Side-chain chemistry of a minibinder against a DUF2190 family protein

A surface that mixes exposed hydrophobic side chains with aspartates and hydroxyl groups poses an awkward problem: a binder has to cover the greasy parts while compensating the polar ones for the water it displaces. The target here, a DUF2190 family protein from a viral metagenome, presented such a surface across its strands and loops. None of these binders was made or assayed, and all structures and binding effects are predictions.

Target sequence: MTETNFKLRSSTFNDPYASLVFTAAADYDAGEICKIEDTVGVVVHDTDTGDDGVLVYQAAKILVACVAITSGNASDFTVGSKVYFDAADKEVNASAGGNTLCGIVVEAPSVGDETILIHLMGCLGIVT

Starting minibinder, 82 residues: SKKKVLVNIFMNEDSAVIQALKDVTVTVDGETVDMKRGDRLKDVADGATVTVTFDGKTYSATVDKAEYDEENVAKSIKIIEN

In the starting model, binder F10 lay against target Y17 and V44, and binder L21 covered target V21, D52, G53 and V54. Around them, binder K22 and R37 paired with target D52, and binder R40 with target D15. Each variant was compared with the working design, meaning the best so far. All edits refer to the binder.

E13K + L21M was predicted to bind far worse, and no reliable complex emerged. Both edits were in loops, where binder E13 had only grazed target S11 while L21 covered the patch around target V21 and V54. Flexible methionine may have fitted less well than branched leucine, but the charge reversal could also have contributed.

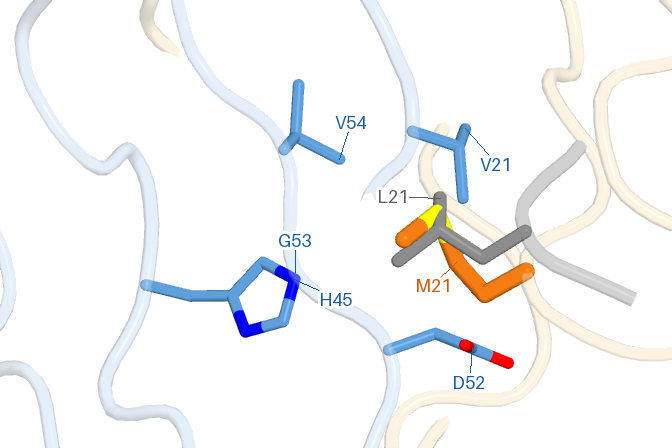
L21M beside target V21, D52, G53 and V54, with the old side chain gray, the new one orange and target residues blue. Here and below, any dashes link polar atoms that lie close in one sampled model; the text counts only contacts that most of the models share.

With E71Y, predicted affinity rose sharply. The loop glutamate had hardly reached target K7, whereas the tyrosine lay against target K61, I62, L63 and L117 and formed a backbone-to-backbone hydrogen bond with L63. The binder shifted, bringing its F10 to target S19 and its V73 to target V42 and V56. An aromatic ring probably suited this largely nonpolar patch, where burying a carboxylate would be costly. This became the working design.

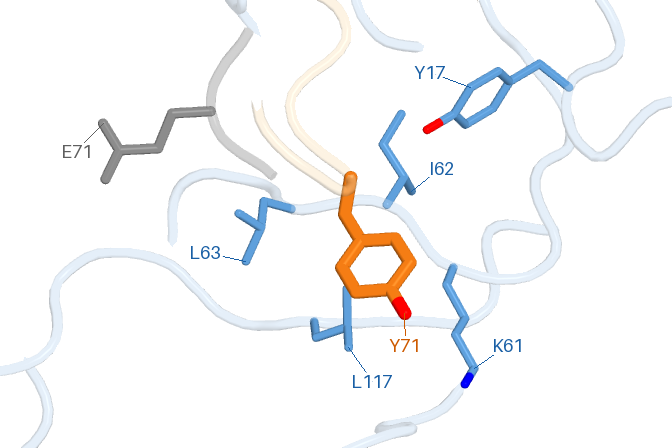
E71Y with target K61, I62, L63 and L117, the old binder superposed on the new pose.

Q19T + G38F was expected to be a much weaker binder and could not be placed with confidence. Binder Q19, on a strand, had hydrogen-bonded to both the backbone and side chain of target S19, which threonine may be too short to do. Alternatively, phenylalanine may have crowded the spot where the strand glycine approached target V21.

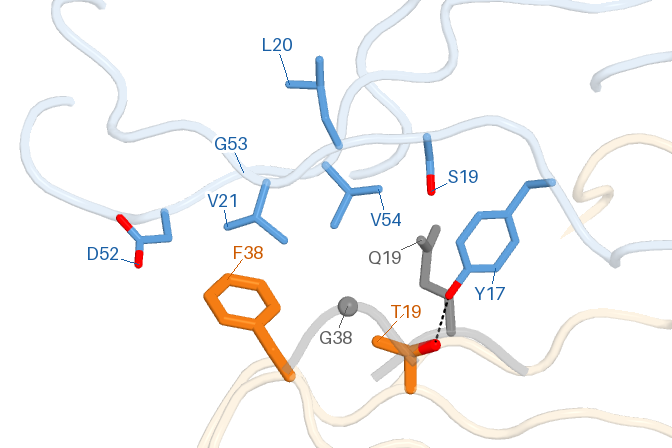
Q19T and G38F near target S19, L20 and V21.

R40H + E70D was computed to be strongly unfavorable. From its strand, binder R40 had formed a salt bridge with target D15 and hydrogen bonds to target S19 and the Y17 backbone. In the shifted complex, histidine only skimmed S19, and the shortened loop residue at binder position 70 lost its marginal contact with target L63.

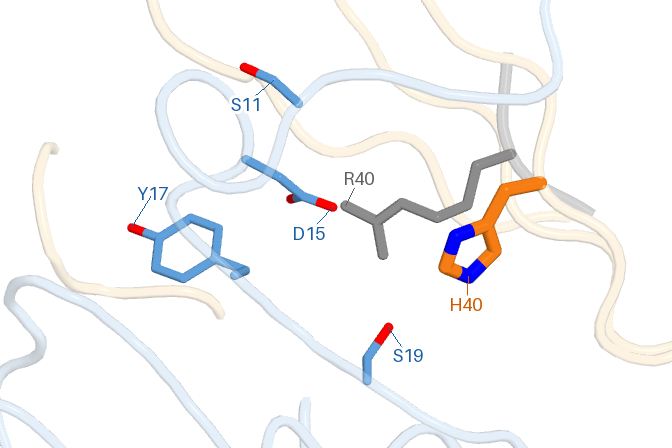
R40H with target D15, Y17 and S19.

R40H alone lowered predicted affinity. The same polar network disappeared, the binder moved, and its N12 lost a hydrogen bond to the target N14 backbone. Histidine, shorter and mostly neutral, presumably lacked the necessary reach and charge. The steeper fall in the preceding variant suggested that E70D had added a cost there.

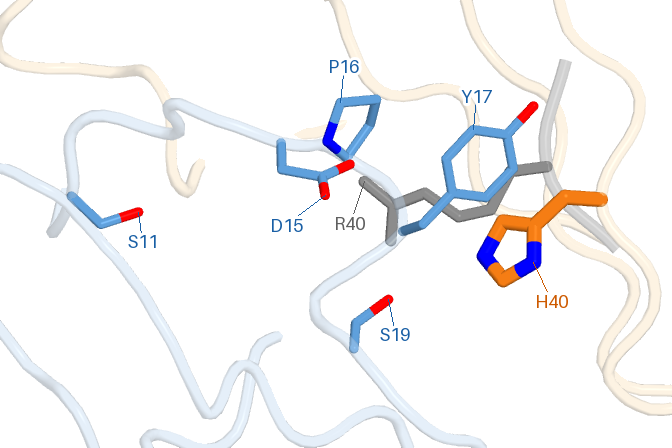
R40H beside target D15, P16, Y17 and S19.

Y71G + N72G was predicted to bind worse. The tyrosine's packing and its backbone bond to target L63 vanished, leaving two glycines hovering near target S10, S11 and T12. The altered pose also broke salt bridges to target D15 and D48. Binder N72 had held no steady contact, so the missing ring seemed the likelier cause, perhaps compounded by a floppier loop.

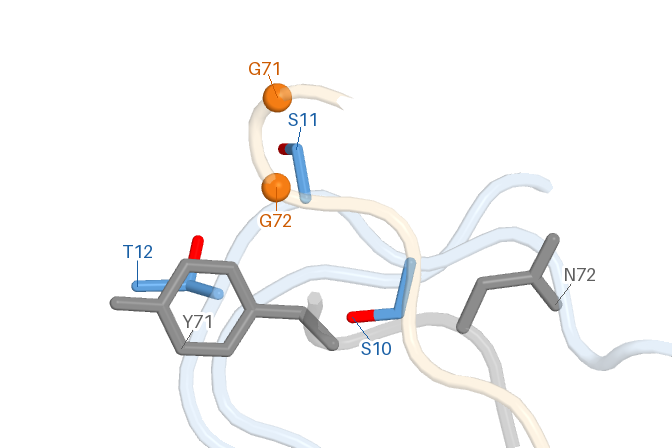
Y71G and N72G near target S10, S11 and T12, the old binder superposed on the new pose.

For K4V + L21S + R37F + K78R, predicted affinity fell steeply, leaving no dependable pose. Binder K4 and R37 had paired with target D51 and D52, and K78 had rested on target H45. Removing two salt-bridging cations along with the leucine's hydrophobic bulk plausibly undid this side of the interface, though no single edit could be blamed.

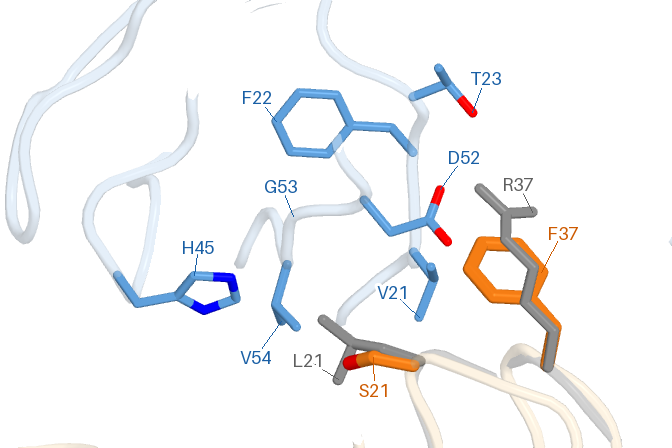
L21S and R37F near target V21, T23, D52 and V54, the variant superposed on the earlier pose.

K2E + F10K + L21Q + R37L was expected to bind much more weakly, and its placement was uncertain. Binder F10 had projected from a strand onto target Y17, S19, V44, V54 and V56, probably a poor environment for a charged lysine. The other edits put an acid where binder K2 had paired with target D48, made position 21 polar and removed a partner of target D52.

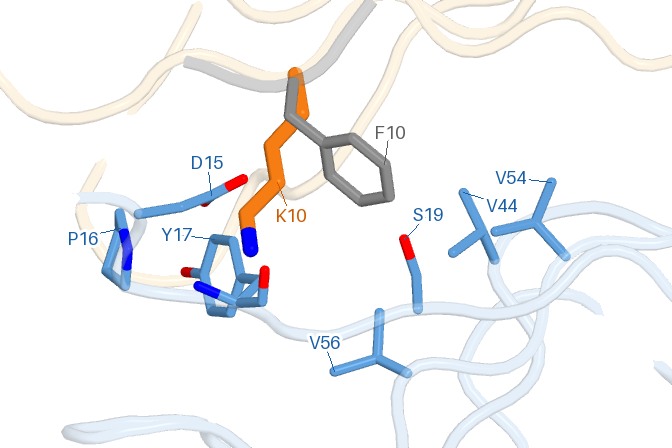
F10K among target Y17, V44, V54 and V56, the variant superposed on the earlier pose.

A74M produced a large drop in predicted affinity. The loop alanine had sat against target A30. Methionine reached target V44 and V56 instead, but the binder shifted and lost its bonds to the target N14 and L63 backbones and its salt bridge to D15. The extra bulk apparently gained hydrophobic contact by displacing more valuable interactions.

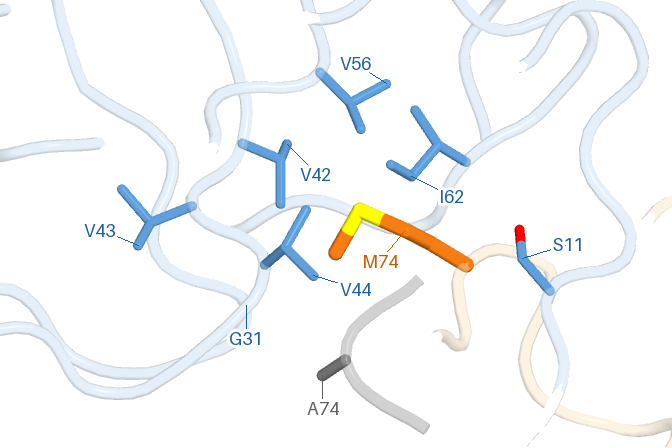
A74M with target V44 and V56, the old binder superposed on the new pose.

F10A + N12Q + K22F + E70K was computed to be highly unfavorable, with no convincing bound arrangement. It removed the ring over the target's valines, lengthened the amide that bonded to the target N14 backbone, took a cation from target D52 and reversed a charge near target L63. Any of these could have contributed.

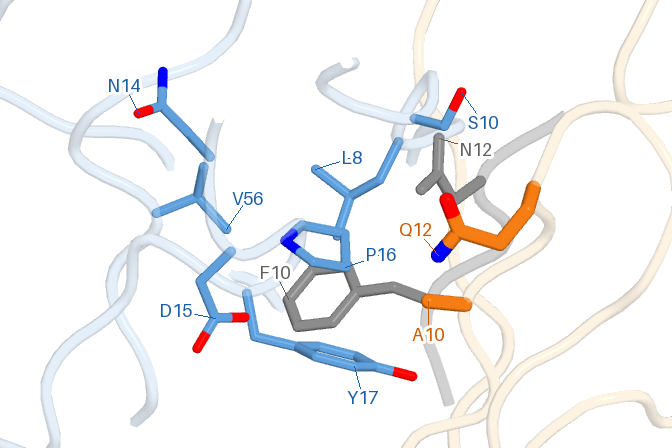
F10A and N12Q near target N14, P16, Y17 and V56.

R37E + K42E was predicted to bind far worse and gave no trustworthy pose. From a loop, binder R37 had lain on target V21, hydrogen-bonded to T23 and paired with D52, while binder K42 had only brushed target S11 and N14. Two new carboxylates were probably repelled by this aspartate-rich face.

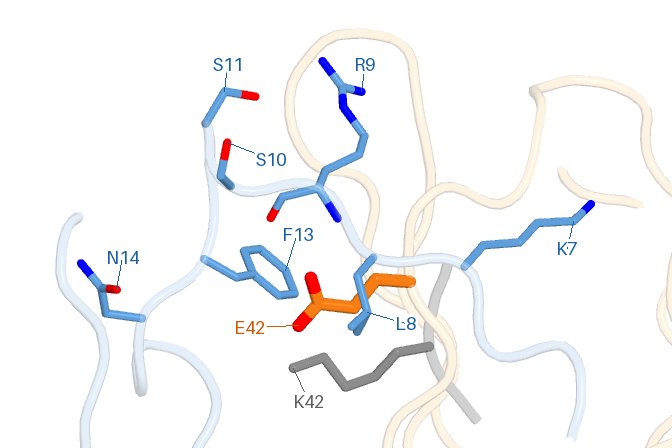
K42E near target S11, F13 and N14.

Predicted affinity fell with K4R + K42S. Serine gained a hydrogen bond to target Y17, but arginine did not keep the loop lysine's salt bridge to target D51, and in the shifted pose binder K2 parted from target D48. Conserving the charge at position 4 had not conserved its interaction in this pairing.

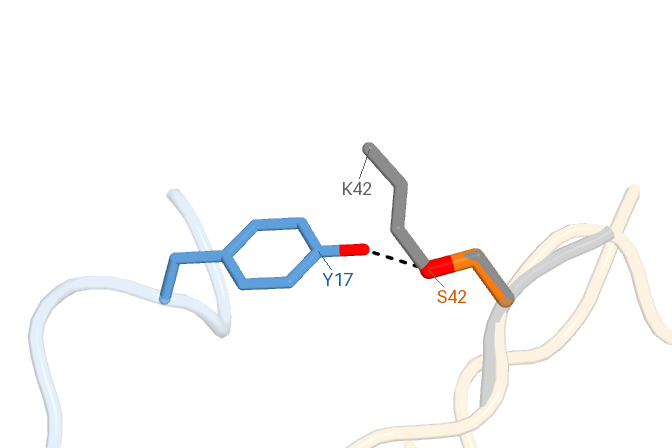
K42S with target Y17, the old binder superposed on the new pose.

K2R + K3H + M11L + R40K was predicted to bind better. Unlike histidine, lysine at position 40 preserved the bonds to target D15, Y17 and S19, consistent with a need for a long cation. Binder V17 and K42 also came against target D15. Binder R2 scarcely met target D48, and H3 and L11 had no steady partners, so the contacts did not reveal which edit helped. All four were carried into the working design.

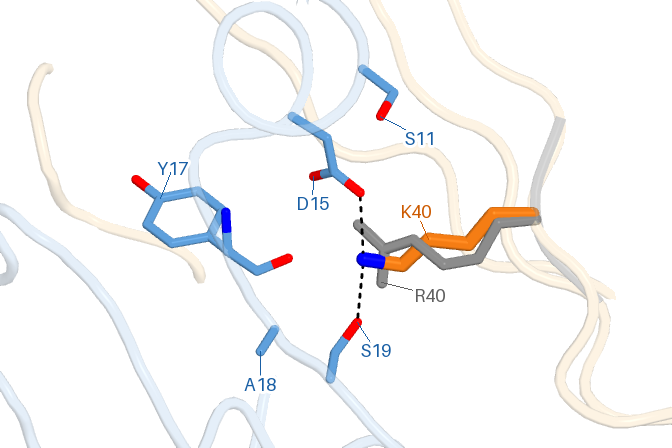
R40K with target D15, Y17 and S19.

V73P + I77Q raised predicted affinity. Proline kept the valine's contacts with target Y17 and I62 but gave up V42, V44 and V56, while glutamine, at a previously unengaged strand position, reached target V44. Binder N8 gained a hydrogen bond to target H45, and binder K42 a salt bridge to target D15. Proline may have stiffened the loop helpfully, although neither edit was tried alone. Both joined the working design.

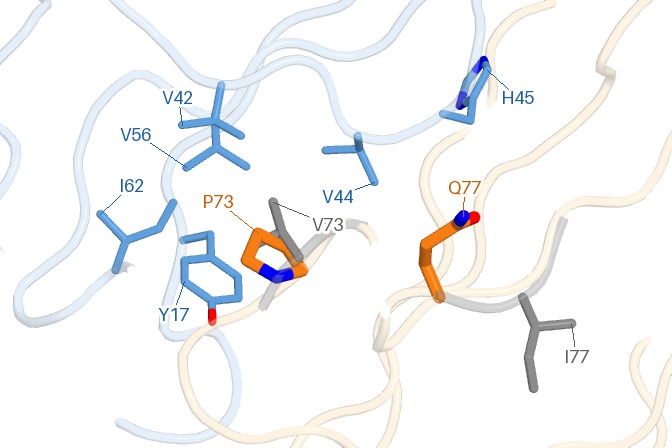
V73P and I77Q near target Y17, V44, H45 and I62.

R37A + D43I was expected to be a weaker binder. Alanine abandoned the arginine's contacts with target V21, T23 and D52, and isoleucine lost the loop aspartate's hydrogen bond to target N14. The recently gained bonds to target H45 and D15 also went, and new contacts elsewhere evidently did not compensate.

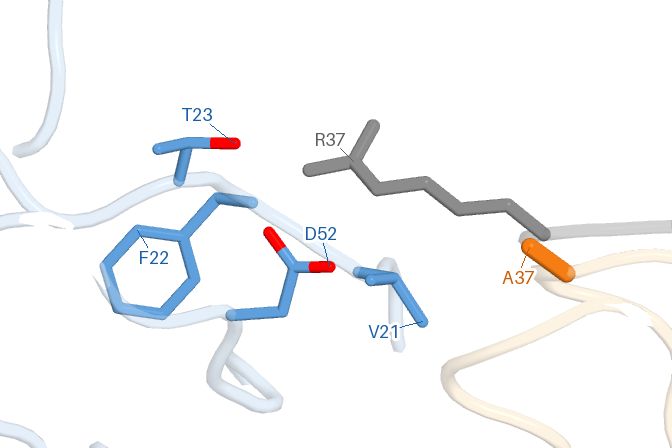
R37A with target V21, T23 and D52.

With F10Y + V17L + R37E + A74E, predicted affinity dropped heavily and the binding mode was unresolved. Glutamate at position 37 would face target D52, suggesting repulsion. The added hydroxyl near the target's valines, the larger leucine by target D15 and the acid beside target A30 might each have fitted badly too.

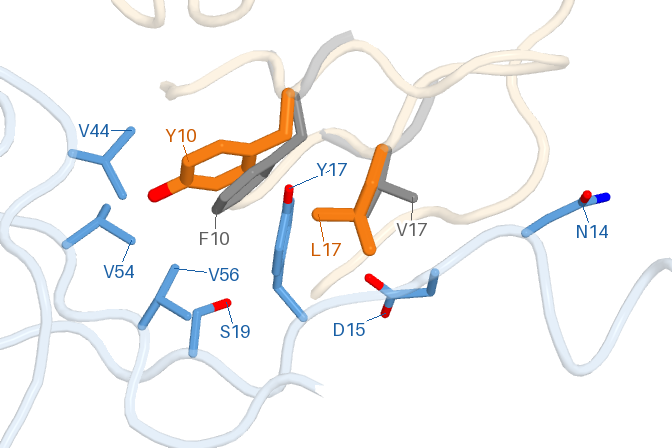
F10Y and V17L near target D15, Y17, V44 and V54, the variant superposed on the earlier pose.

V5Q + D43L was computed to be very unfavorable. The loop valine's packing against target H45 gave way to glancing glutamine contacts, and leucine could not hydrogen-bond to target N14. Binder F10 also left target Y17, and binder N12 lost the target N14 backbone. Both variants that replaced D43 had lower predicted affinity, hinting that its bond mattered, but neither isolated it.

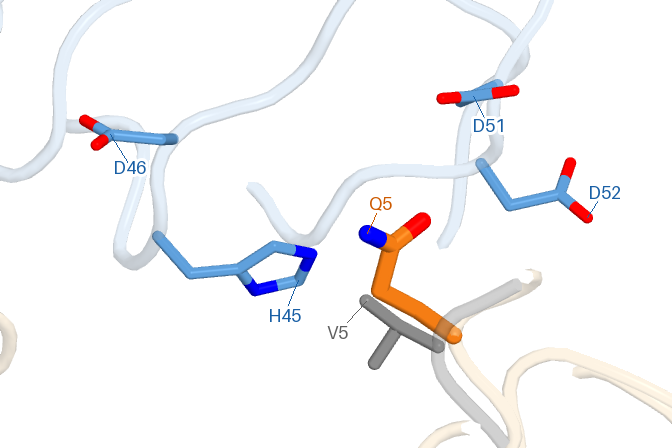
V5Q near target H45, D46, D51 and D52.

The best design carried K2R + K3H + M11L + R40K + E71Y + V73P + I77Q. It was predicted to bind far better than the start, with a confidently modelled interface in which binder R2 joined K4 at target D51.

Final sequence: SRHKVLVNIFLNEDSAVIQALKDVTVTVDGETVDMKRGDKLKDVADGATVTVTFDGKTYSATVDKAEYDEYNPAKSQKIIEN

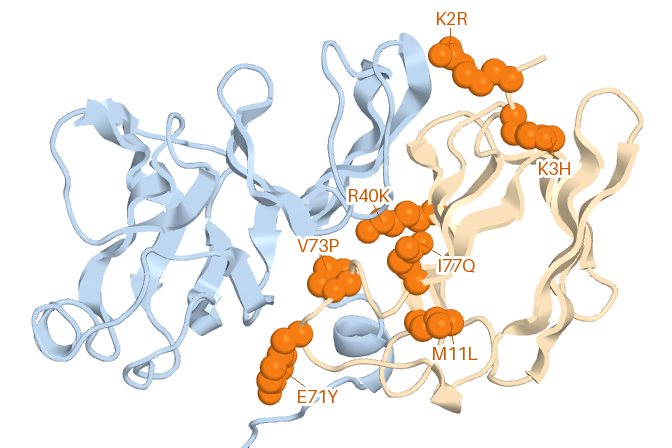
The final complex, with the target pale blue, the binder pale orange and side chains that differ from the start as orange spheres.

The predictions favored hydrophobic anchors surrounded by long polar side chains. The clearest evidence was for tyrosine at binder position 71, against target L63 and L117. Binder F10 and L21 covered the target's valines and binder Q19 bonded to target S19, although these were only ever edited in combination. The target's aspartates were best met by cations: lysine or arginine at binder position 40 for D15, binder K22 and R37 for D52, and binder K4 for D51. Binder P73 and Q77 were favored as a pair, and V5 and D43 seemed worth keeping. The changes to avoid, by these predictions, were histidine at 40, bulk at 74, and combinations that put acids opposite the aspartates or made the anchors small or polar.